Student: A tyrosine on a loop, beside a pair of lysines, marks this site on the W2 domain of mouse eukaryotic translation initiation factor 5.

The target is: ERTVEERVNILFDFVKKKKEEGIIDSSDKEIVAEAERLDVKAMGPLVLTEVLFDEKIREQIKKYRRHFLRFCHNNKKAQRYLLHGLECVVAMHQAQLISKIPHILKEMYDADLLEEEVIISWSEKASKKYVSKELAKEIRVKAEPFIKWLKEAEEESSGG

The starting two-helix minibinder is: SAEEINARIEDLNRRAAELKKELDALQAANRAGPSEELRRQIEEVESQIAEKQRQVRILIVALENL

Structure prediction before any mutation:
């Protein structure tokens, strides 16, 4: 019986192979099916961010929207793993991405990849699990303009 | 077990920290005297760090899902 570690590694190798073969764009259904077969669907966004995202993340969110949506739609756990993946990508490309965090979050939100409840919850606690505590705090500080905008939108909707 | 996974995470983080020190030394040497051999060594150490960081991320996922 395979452990969670083993199953996530299998999914990673599967996605990496699709990218190496140059067929990632047409493999969105196969990738989510593999994650479902392995019983690790919620962790799919973490794997996808590592394989697909680099300093060009804003355009890559648009390009790979369908790949991520198959995991994140109506799935708060998957959305939390997407945010963990974002932190890791920022850590690897900090010079290019740290100042762009509100734009990146807005792009993910507009793509329907993240629910406001998930984003707000994430913003209220700096987790040191995936990146340093210092970086996790800085990411949330940089996110503040977007978080403020998001909370104001929720208040207007609730009030209206 | 959680204890075994945490021990593996700590070991990987320690090894990554050692590689980062090696990376800093190689980068300093390459700034002082750029060479293709130093660039190749830098790339190799960067790859080793990235792989250890990837392994840590997967172990964190495993720990969260015990």
């Amino acid at each position: 019986e395979r452990t969670v570690e083993e199953r996530v590694n299998i999914l990673f190798d599967f996605v990496k192979k699709k990218k190496e073969e140059g067929i990632i764009d047409s493999s969105d259904k196969e990738i989510v099916a593999e994650a479902e077969r392995l019983d690790v669907k919620a962790m799919g966004p973490l794997v996808l961010t590592e394989v697909l995202f680099d300093e060009k993340i804003r355009e890559q969110i648009k390009k790979y929207r369908r790949h991520f949506l198959r995991f994140c739609h109506n799935n708060k756990k998957a959305q939390r793993y997407l945010l963990h993946g974002l932190e890791c990508v920022v850590a690897m490309h900090q010079a290019q991405l740290i100042s762009k965090i509100p734009h990146i979050l807005k792009e993910m939100y507009d793509a329907d990849l993240l629910e406001e409840e998930v984003i707000i919850s994430w913003s209220e606690k700096a987790s040191k699990k995936y990146v340093s505590k210092e970086l996790a705090k800085e990411i949330r500080v940089k996110a503040e303009p977007f978080i403020k905008w998001l909370k104001e939108a929720e208040e207007e909707s609730s009030g209206g | 077990s959680a204890e075994e996974i945490n021990a593996r995470i700590e070991d990987l983080n320690r090894r990554a920290a050692e590689l980062k020190k090696e990376l800093d030394a190689l980068q300093a040497a390459n700034r002082a005297g750029p060479s293709e051999e130093l660039r190749r060594q830098i790339e190799e150490v960067e790859s080793q760090i990235a792989e250890k960081q990837r392994q840590v991320r997967i172990l964190i996922v495993a720990l969260e899902n015990l």

Tutor: Every structure and outcome here is computed rather than measured. Each variant is compared with the template, the best design so far, and all changes are in the binder.

Student: What does Ser1Gly + Arg57Ala do?

Tutor: It is predicted to boost binding and becomes the template. On helix 2, Arg57 gives up a salt bridge to target Glu50 and contact with Cys88, while alanine settles against target Phe12 and Leu46. The binder shifts and reaches target Met92. Position 1 has no lasting contact, so a better hydrophobic fit at 57 is the likelier cause.

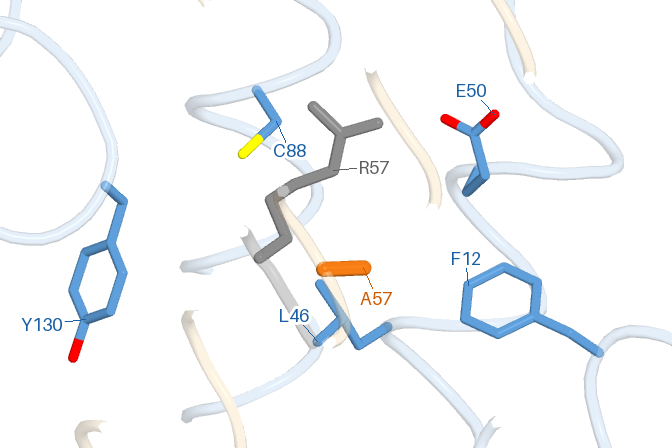
Arg57Ala, with the old side chain gray, the new one orange, and target residues including Phe12, Leu46 and Glu50 blue. Here and below, any dashes link polar atoms that lie close in one sampled model; some don't hold up in repeat predictions, and the text doesn't count them.

Student: And Asn13Asp + Arg15Gln + Ala29Arg + Ile60Gly?

Tutor: That is a poorer predicted binder. Position 13 loses its hydrogen bond to the backbone of target Tyr130, and glycine gives up Ile60's packing against target Leu46 and Tyr130. Either loss could matter; positions 15 and 29 lie off the interface.

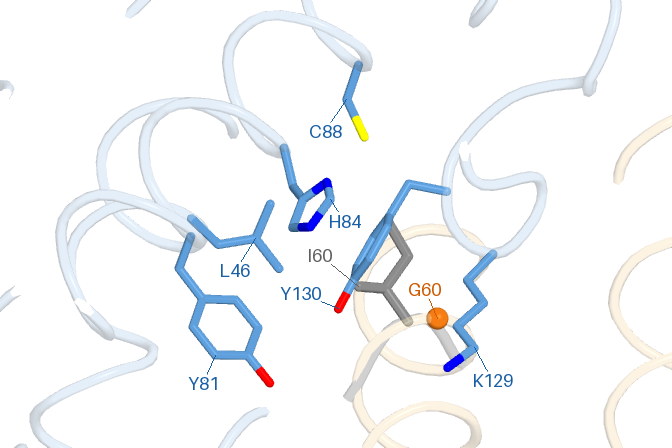
Ile60Gly near target Leu46, Lys129 and Tyr130.

Student: How about Glu10Tyr + Ala57Leu + Ile58Arg + Glu64Lys?

Tutor: It underperforms badly in silico. Tyr10 and Leu57 add contacts, but the binder moves, and Arg58 lacks isoleucine's hold on target Val8 and Phe12. Reversing the charge at 64 removes a salt bridge to target Lys129 and a hydrogen bond to Tyr130.

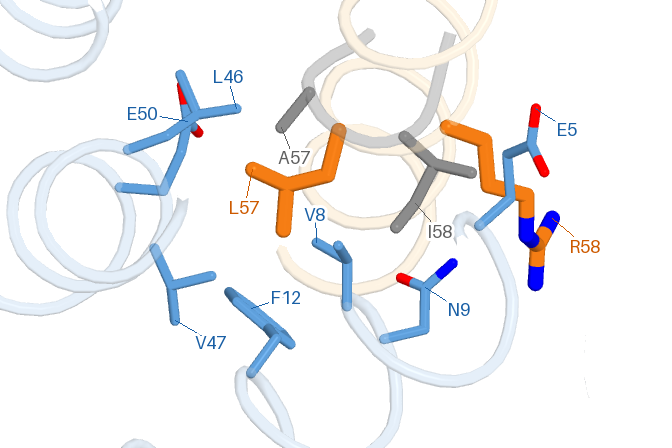
Ala57Leu + Ile58Arg with target Val8, Phe12 and Leu46.

Student: What about Lys20Trp + Val56Arg + Ala57Tyr + Glu64Asp?

Tutor: The set is predicted to be strongly deleterious. No reliable bound arrangement emerges, so contacts cannot explain it. Tyrosine might crowd target Phe12 and Leu46, and aspartate might fall short of Lys129.

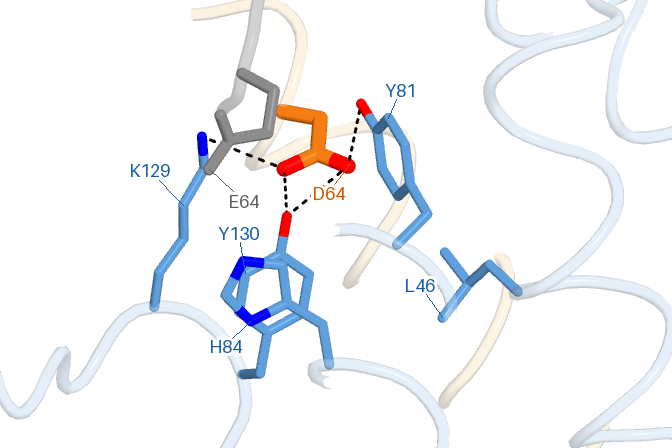
Glu64Asp with target Tyr81, Lys129 and Tyr130.

Student: And Arg15Gln + Gln27Glu + Gln53Ile + Ile60Gly?

Tutor: This variant outperforms the template in silico and replaces it. Gln53 lay against target Glu50 and Met92; isoleucine covers the hydrophobic patch of Cys88, Ala91 and Met92. Gly60 trades side-chain packing for a backbone hydrogen bond to target Tyr130, while positions 15 and 27 stay off the interface. Ile60Gly also appears in an earlier losing variant, so its company seems to matter.

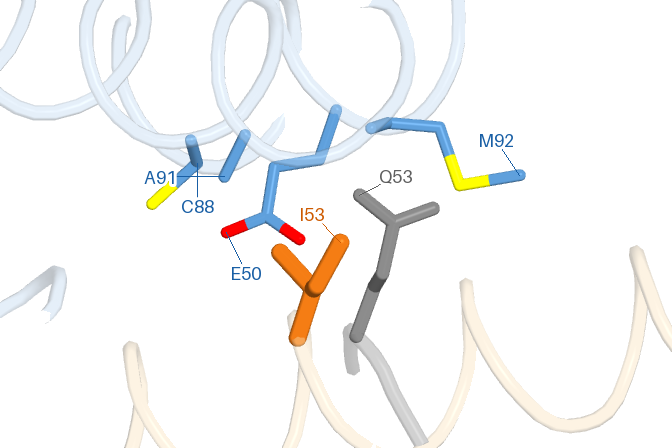
Gln53Ile with target Glu50, Cys88, Ala91 and Met92.

Student: What does Val56Met + Val61Met do?

Tutor: It is predicted to be neutral, so the template stays. Met56 only grazes target Tyr130, where valine packed. Met61 keeps target Met43 and Tyr81 and exchanges Val4 for Val8 and Leu46. Gains and losses may cancel.

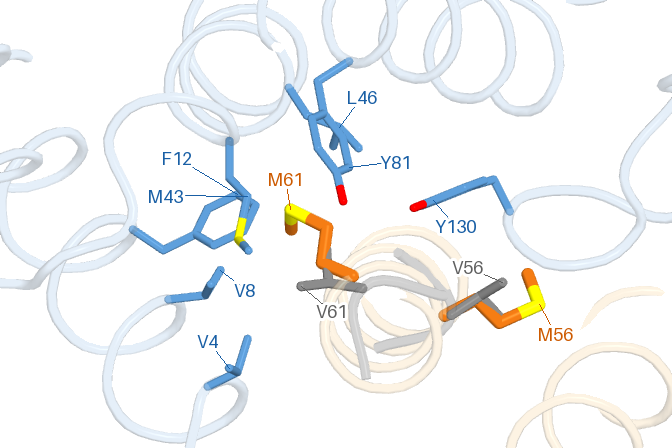
Val56Met + Val61Met with target Val8, Met43, Tyr81 and Tyr130.

Student: How about Asn13Asp + Lys21Arg + Glu22Gln + Ile53Phe?

Tutor: It is a far poorer predicted binder. Phe53 keeps target Ala91 and Met92 but loses Cys88, and binder Ile49 and Ala50 come away from Met92. The ring may fit that patch badly, though Asp13, still only brushing the target, could contribute. Positions 21 and 22 make no lasting contact.

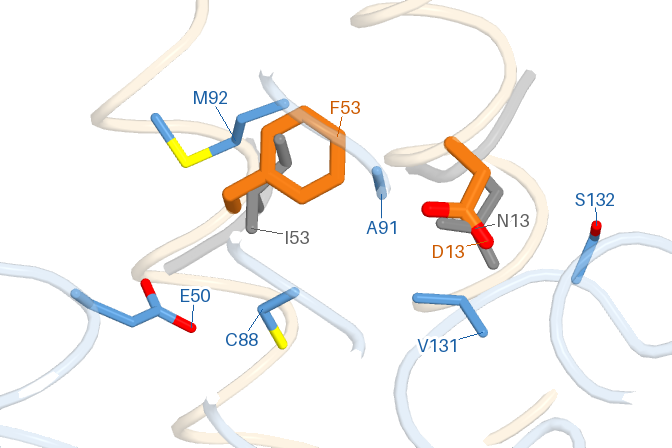
Asn13Asp + Ile53Phe with target Cys88, Met92, Val131 and Ser132.

Student: And Ile53Arg + Ile58Val + Gly60Pro + Val61Ala?

Tutor: These are predicted to diminish binding sharply. The binder cannot be placed with confidence, so any reason is conjecture. Arginine brings charge to a hydrophobic patch, and proline may distort the helix where Gly60 bonds to target Tyr130.

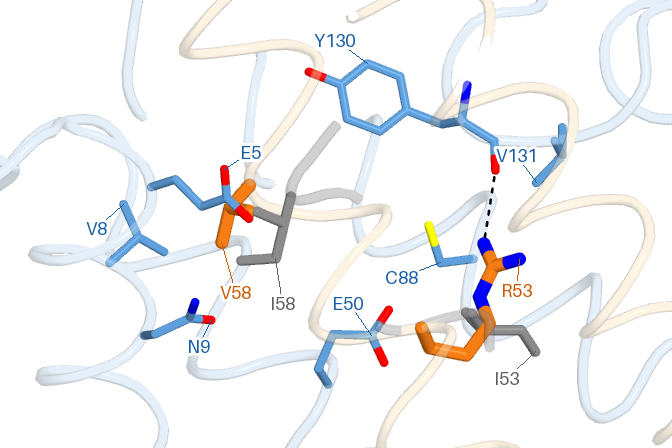
Ile53Arg + Ile58Val with target Val8, Asn9, Glu50 and Cys88.

Student: What about Glu10Asp + Lys20Gln + Ile58Val + Val61Ile?

Tutor: It underperforms heavily in silico. Gln20 loses lysine's hydrogen bond to the backbone of target Ala91, the shorter Val58 no longer reaches target Val8, and Asp10 loses a faint touch on target Lys128. Ile61 picks up target Val8 and Leu46, apparently without compensating.

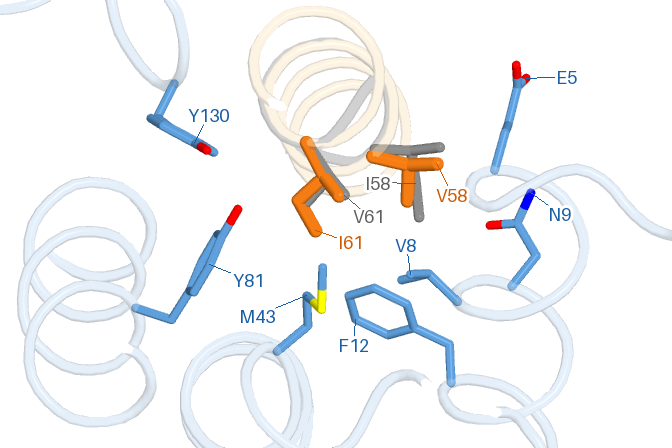
Ile58Val + Val61Ile with target Val8, Phe12, Met43 and Tyr81.

Student: And Ala16Ile + Asp24Glu + Ala29Arg + Val61Ala?

Tutor: This is a slightly better predicted binder, and the new template. Ala61 keeps target Tyr81 but releases Val4 and Met43; the other changes lie off the interface. Binder Arg8 gains a salt bridge to target Glu5, while binder Lys20 and Asn65 gain hydrogen bonds to target Gln94 and Tyr81, respectively. The benefit may be indirect.

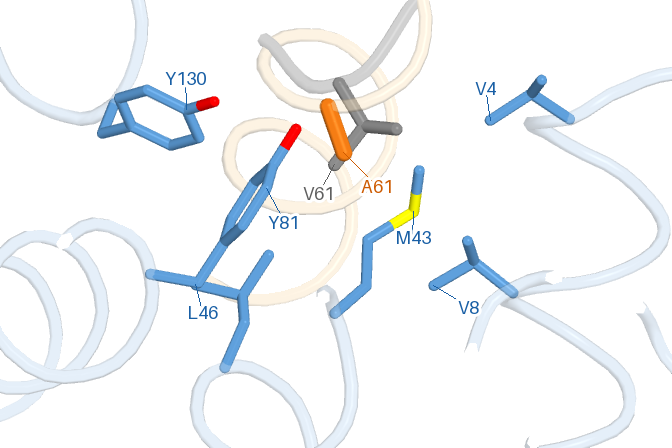
Val61Ala with target Val4, Met43 and Tyr81.

Student: What does Ala57Phe + Gly60Tyr + Ala61Ile + Glu64Gln do?

Tutor: It is predicted to be highly deleterious, and no trustworthy complex results. Enlarging small residues that face target Leu46, Tyr130 and Tyr81 may hold the helix away, and glutamine cannot keep the salt bridge to target Lys129.

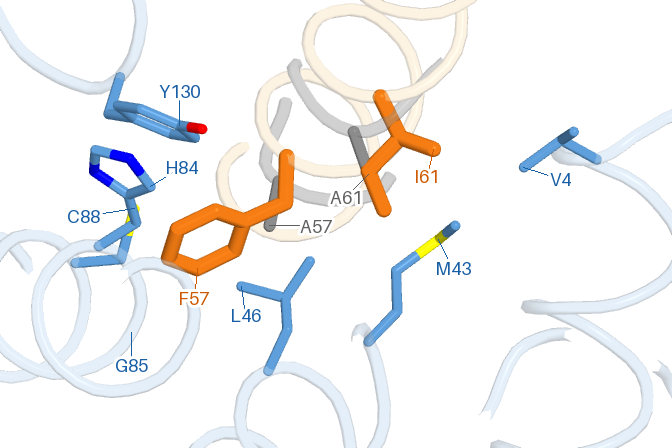
Ala57Phe + Ala61Ile with target Met43, Leu46 and Tyr130.

Student: How about Ile9Glu + Asn13Tyr + Ala57Ile + Asn65Leu?

Tutor: That makes a much poorer predicted binder. Glu9 and Tyr13 engage the target's loop more closely, and Ile57 extends beyond target Leu46 to Phe12, Glu50 and Cys88. However, Leu65 cannot hydrogen-bond to target Tyr81, and the polar links to target Glu5 and Gln94 disappear. Those losses may outweigh the added packing.

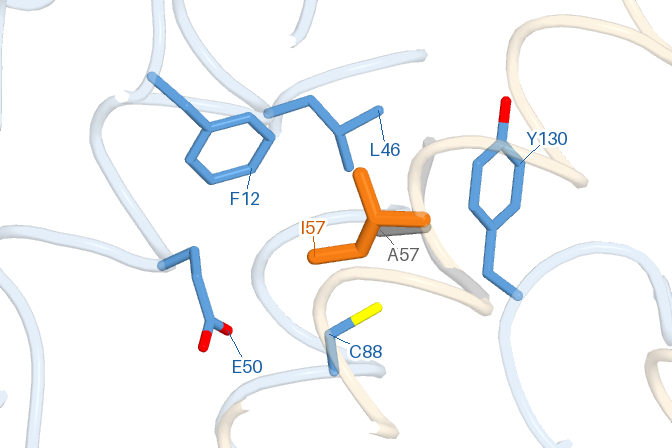
Ala57Ile with target Phe12, Leu46, Glu50 and Cys88.

Student: And Ile58Met + Gly60Glu?

Tutor: The pair is predicted to diminish binding greatly, with no dependable structure to inspect. Methionine may fit target Val8 and Phe12 less well than branched isoleucine, or glutamate may obstruct the backbone's approach to target Tyr130.

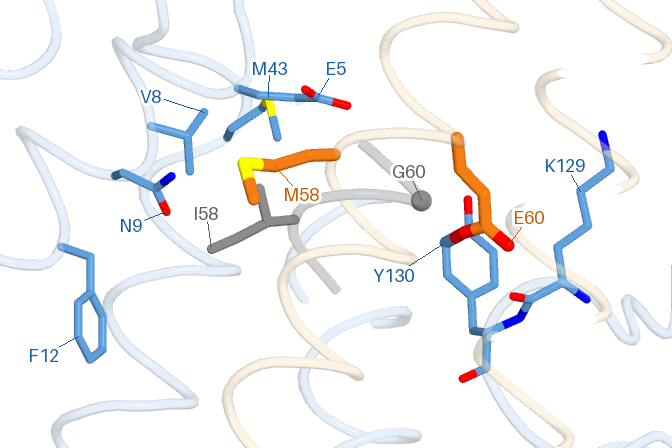
Ile58Met + Gly60Glu with target Val8, Phe12 and Tyr130.

Student: What about Arg54Ile + Ile58Val?

Tutor: It underperforms by a wide margin in silico. Ile54 removes a positive charge near target Lys16, keeps Phe12 and adds Met92. Yet Val58 loses target Asn9 and Phe12, and binder Ile49 and Ala50 leave Met92. Shortening 58 is a recurring suspect, though never tested alone.

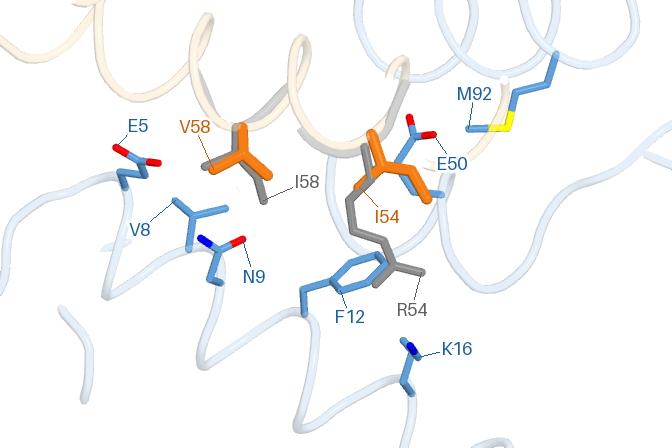
Arg54Ile + Ile58Val with target Asn9, Phe12, Lys16 and Met92.

Student: And Asn13His + Ala57Lys?

Tutor: The prediction is neutral, and the template stands. His13 adds hydrogen bonds to the target loop's backbone, and Lys57 keeps target Leu46 while forming a salt bridge with Glu50. Binder Ile58 loses target Val8 and Asn9, perhaps offsetting this. So 57 can accept a long, flexible side chain, at least alongside His13.

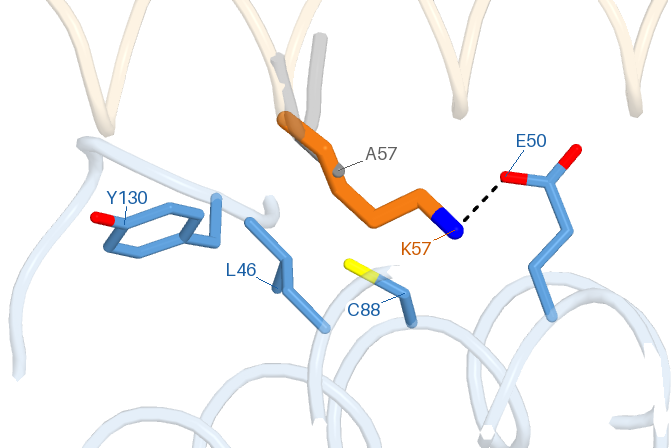
Ala57Lys with target Leu46, Glu50 and Cys88.

Student: What does Ser47Ala + Lys52Leu + Gly60Val + Ala61Ile do?

Tutor: It is predicted to be deleterious. Val60 rests against target Lys129 and Tyr130 but lacks glycine's backbone hydrogen bond. Ile61 adds target Met43 and Val8, while binder Ile58 loses Val8. Positions 47 and 52 lie off the interface, so bulk at 60 and 61 seems the likelier cost.

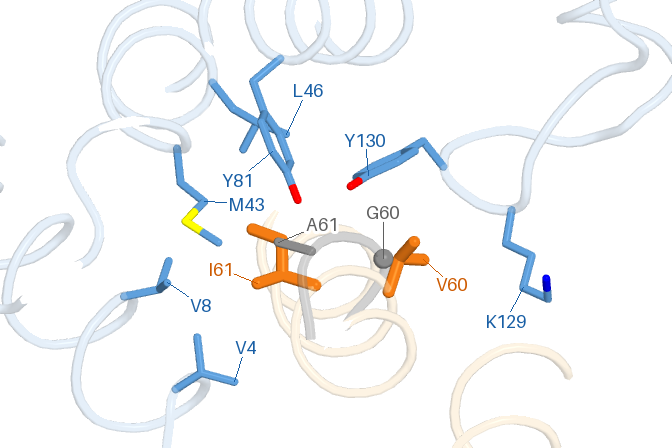
Gly60Val + Ala61Ile with target Val8, Met43, Lys129 and Tyr130.

Student: Which design is best overall?

Tutor: It carries Ser1Gly + Arg15Gln + Ala16Ile + Asp24Glu + Gln27Glu + Ala29Arg + Gln53Ile + Arg57Ala + Ile60Gly + Val61Ala. It is a far better predicted binder than the start, with a confidently modelled interface.

Its sequence is: GAEEINARIEDLNRQIAELKKELEALEARNRAGPSEELRRQIEEVESQIAEKIRQVAILGAALENL

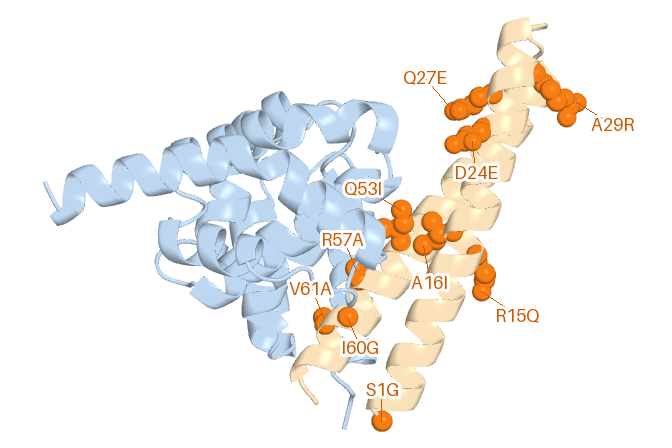
The whole final complex, with the target pale blue, the binder pale orange, and side chains that differ from the start as orange spheres.

Student: So what does this target want from a binder?

Tutor: Changes come in groups, so each preference is an inference. The predictions favor an interface carried by helix 2, with isoleucine at 53 for target Cys88, Ala91 and Met92, and at 58 for target Val8 and Phe12. They favor alanine at 57 and 61, though lysine and methionine, respectively, appear tolerated, and glycine at 60 against target Tyr130.

Around that core, they favor polar links: binder Glu64 to target Tyr81, Lys129 and Tyr130, Asn65 to target Tyr81, Arg8 to target Glu5, and Lys20 to target Ala91 and Gln94. They disfavor variants that replace Ile58 or Glu64, put aspartate at 13 or phenylalanine or arginine at 53, or bring bulky hydrophobic side chains to 57, larger residues back to 60, or isoleucine to 61.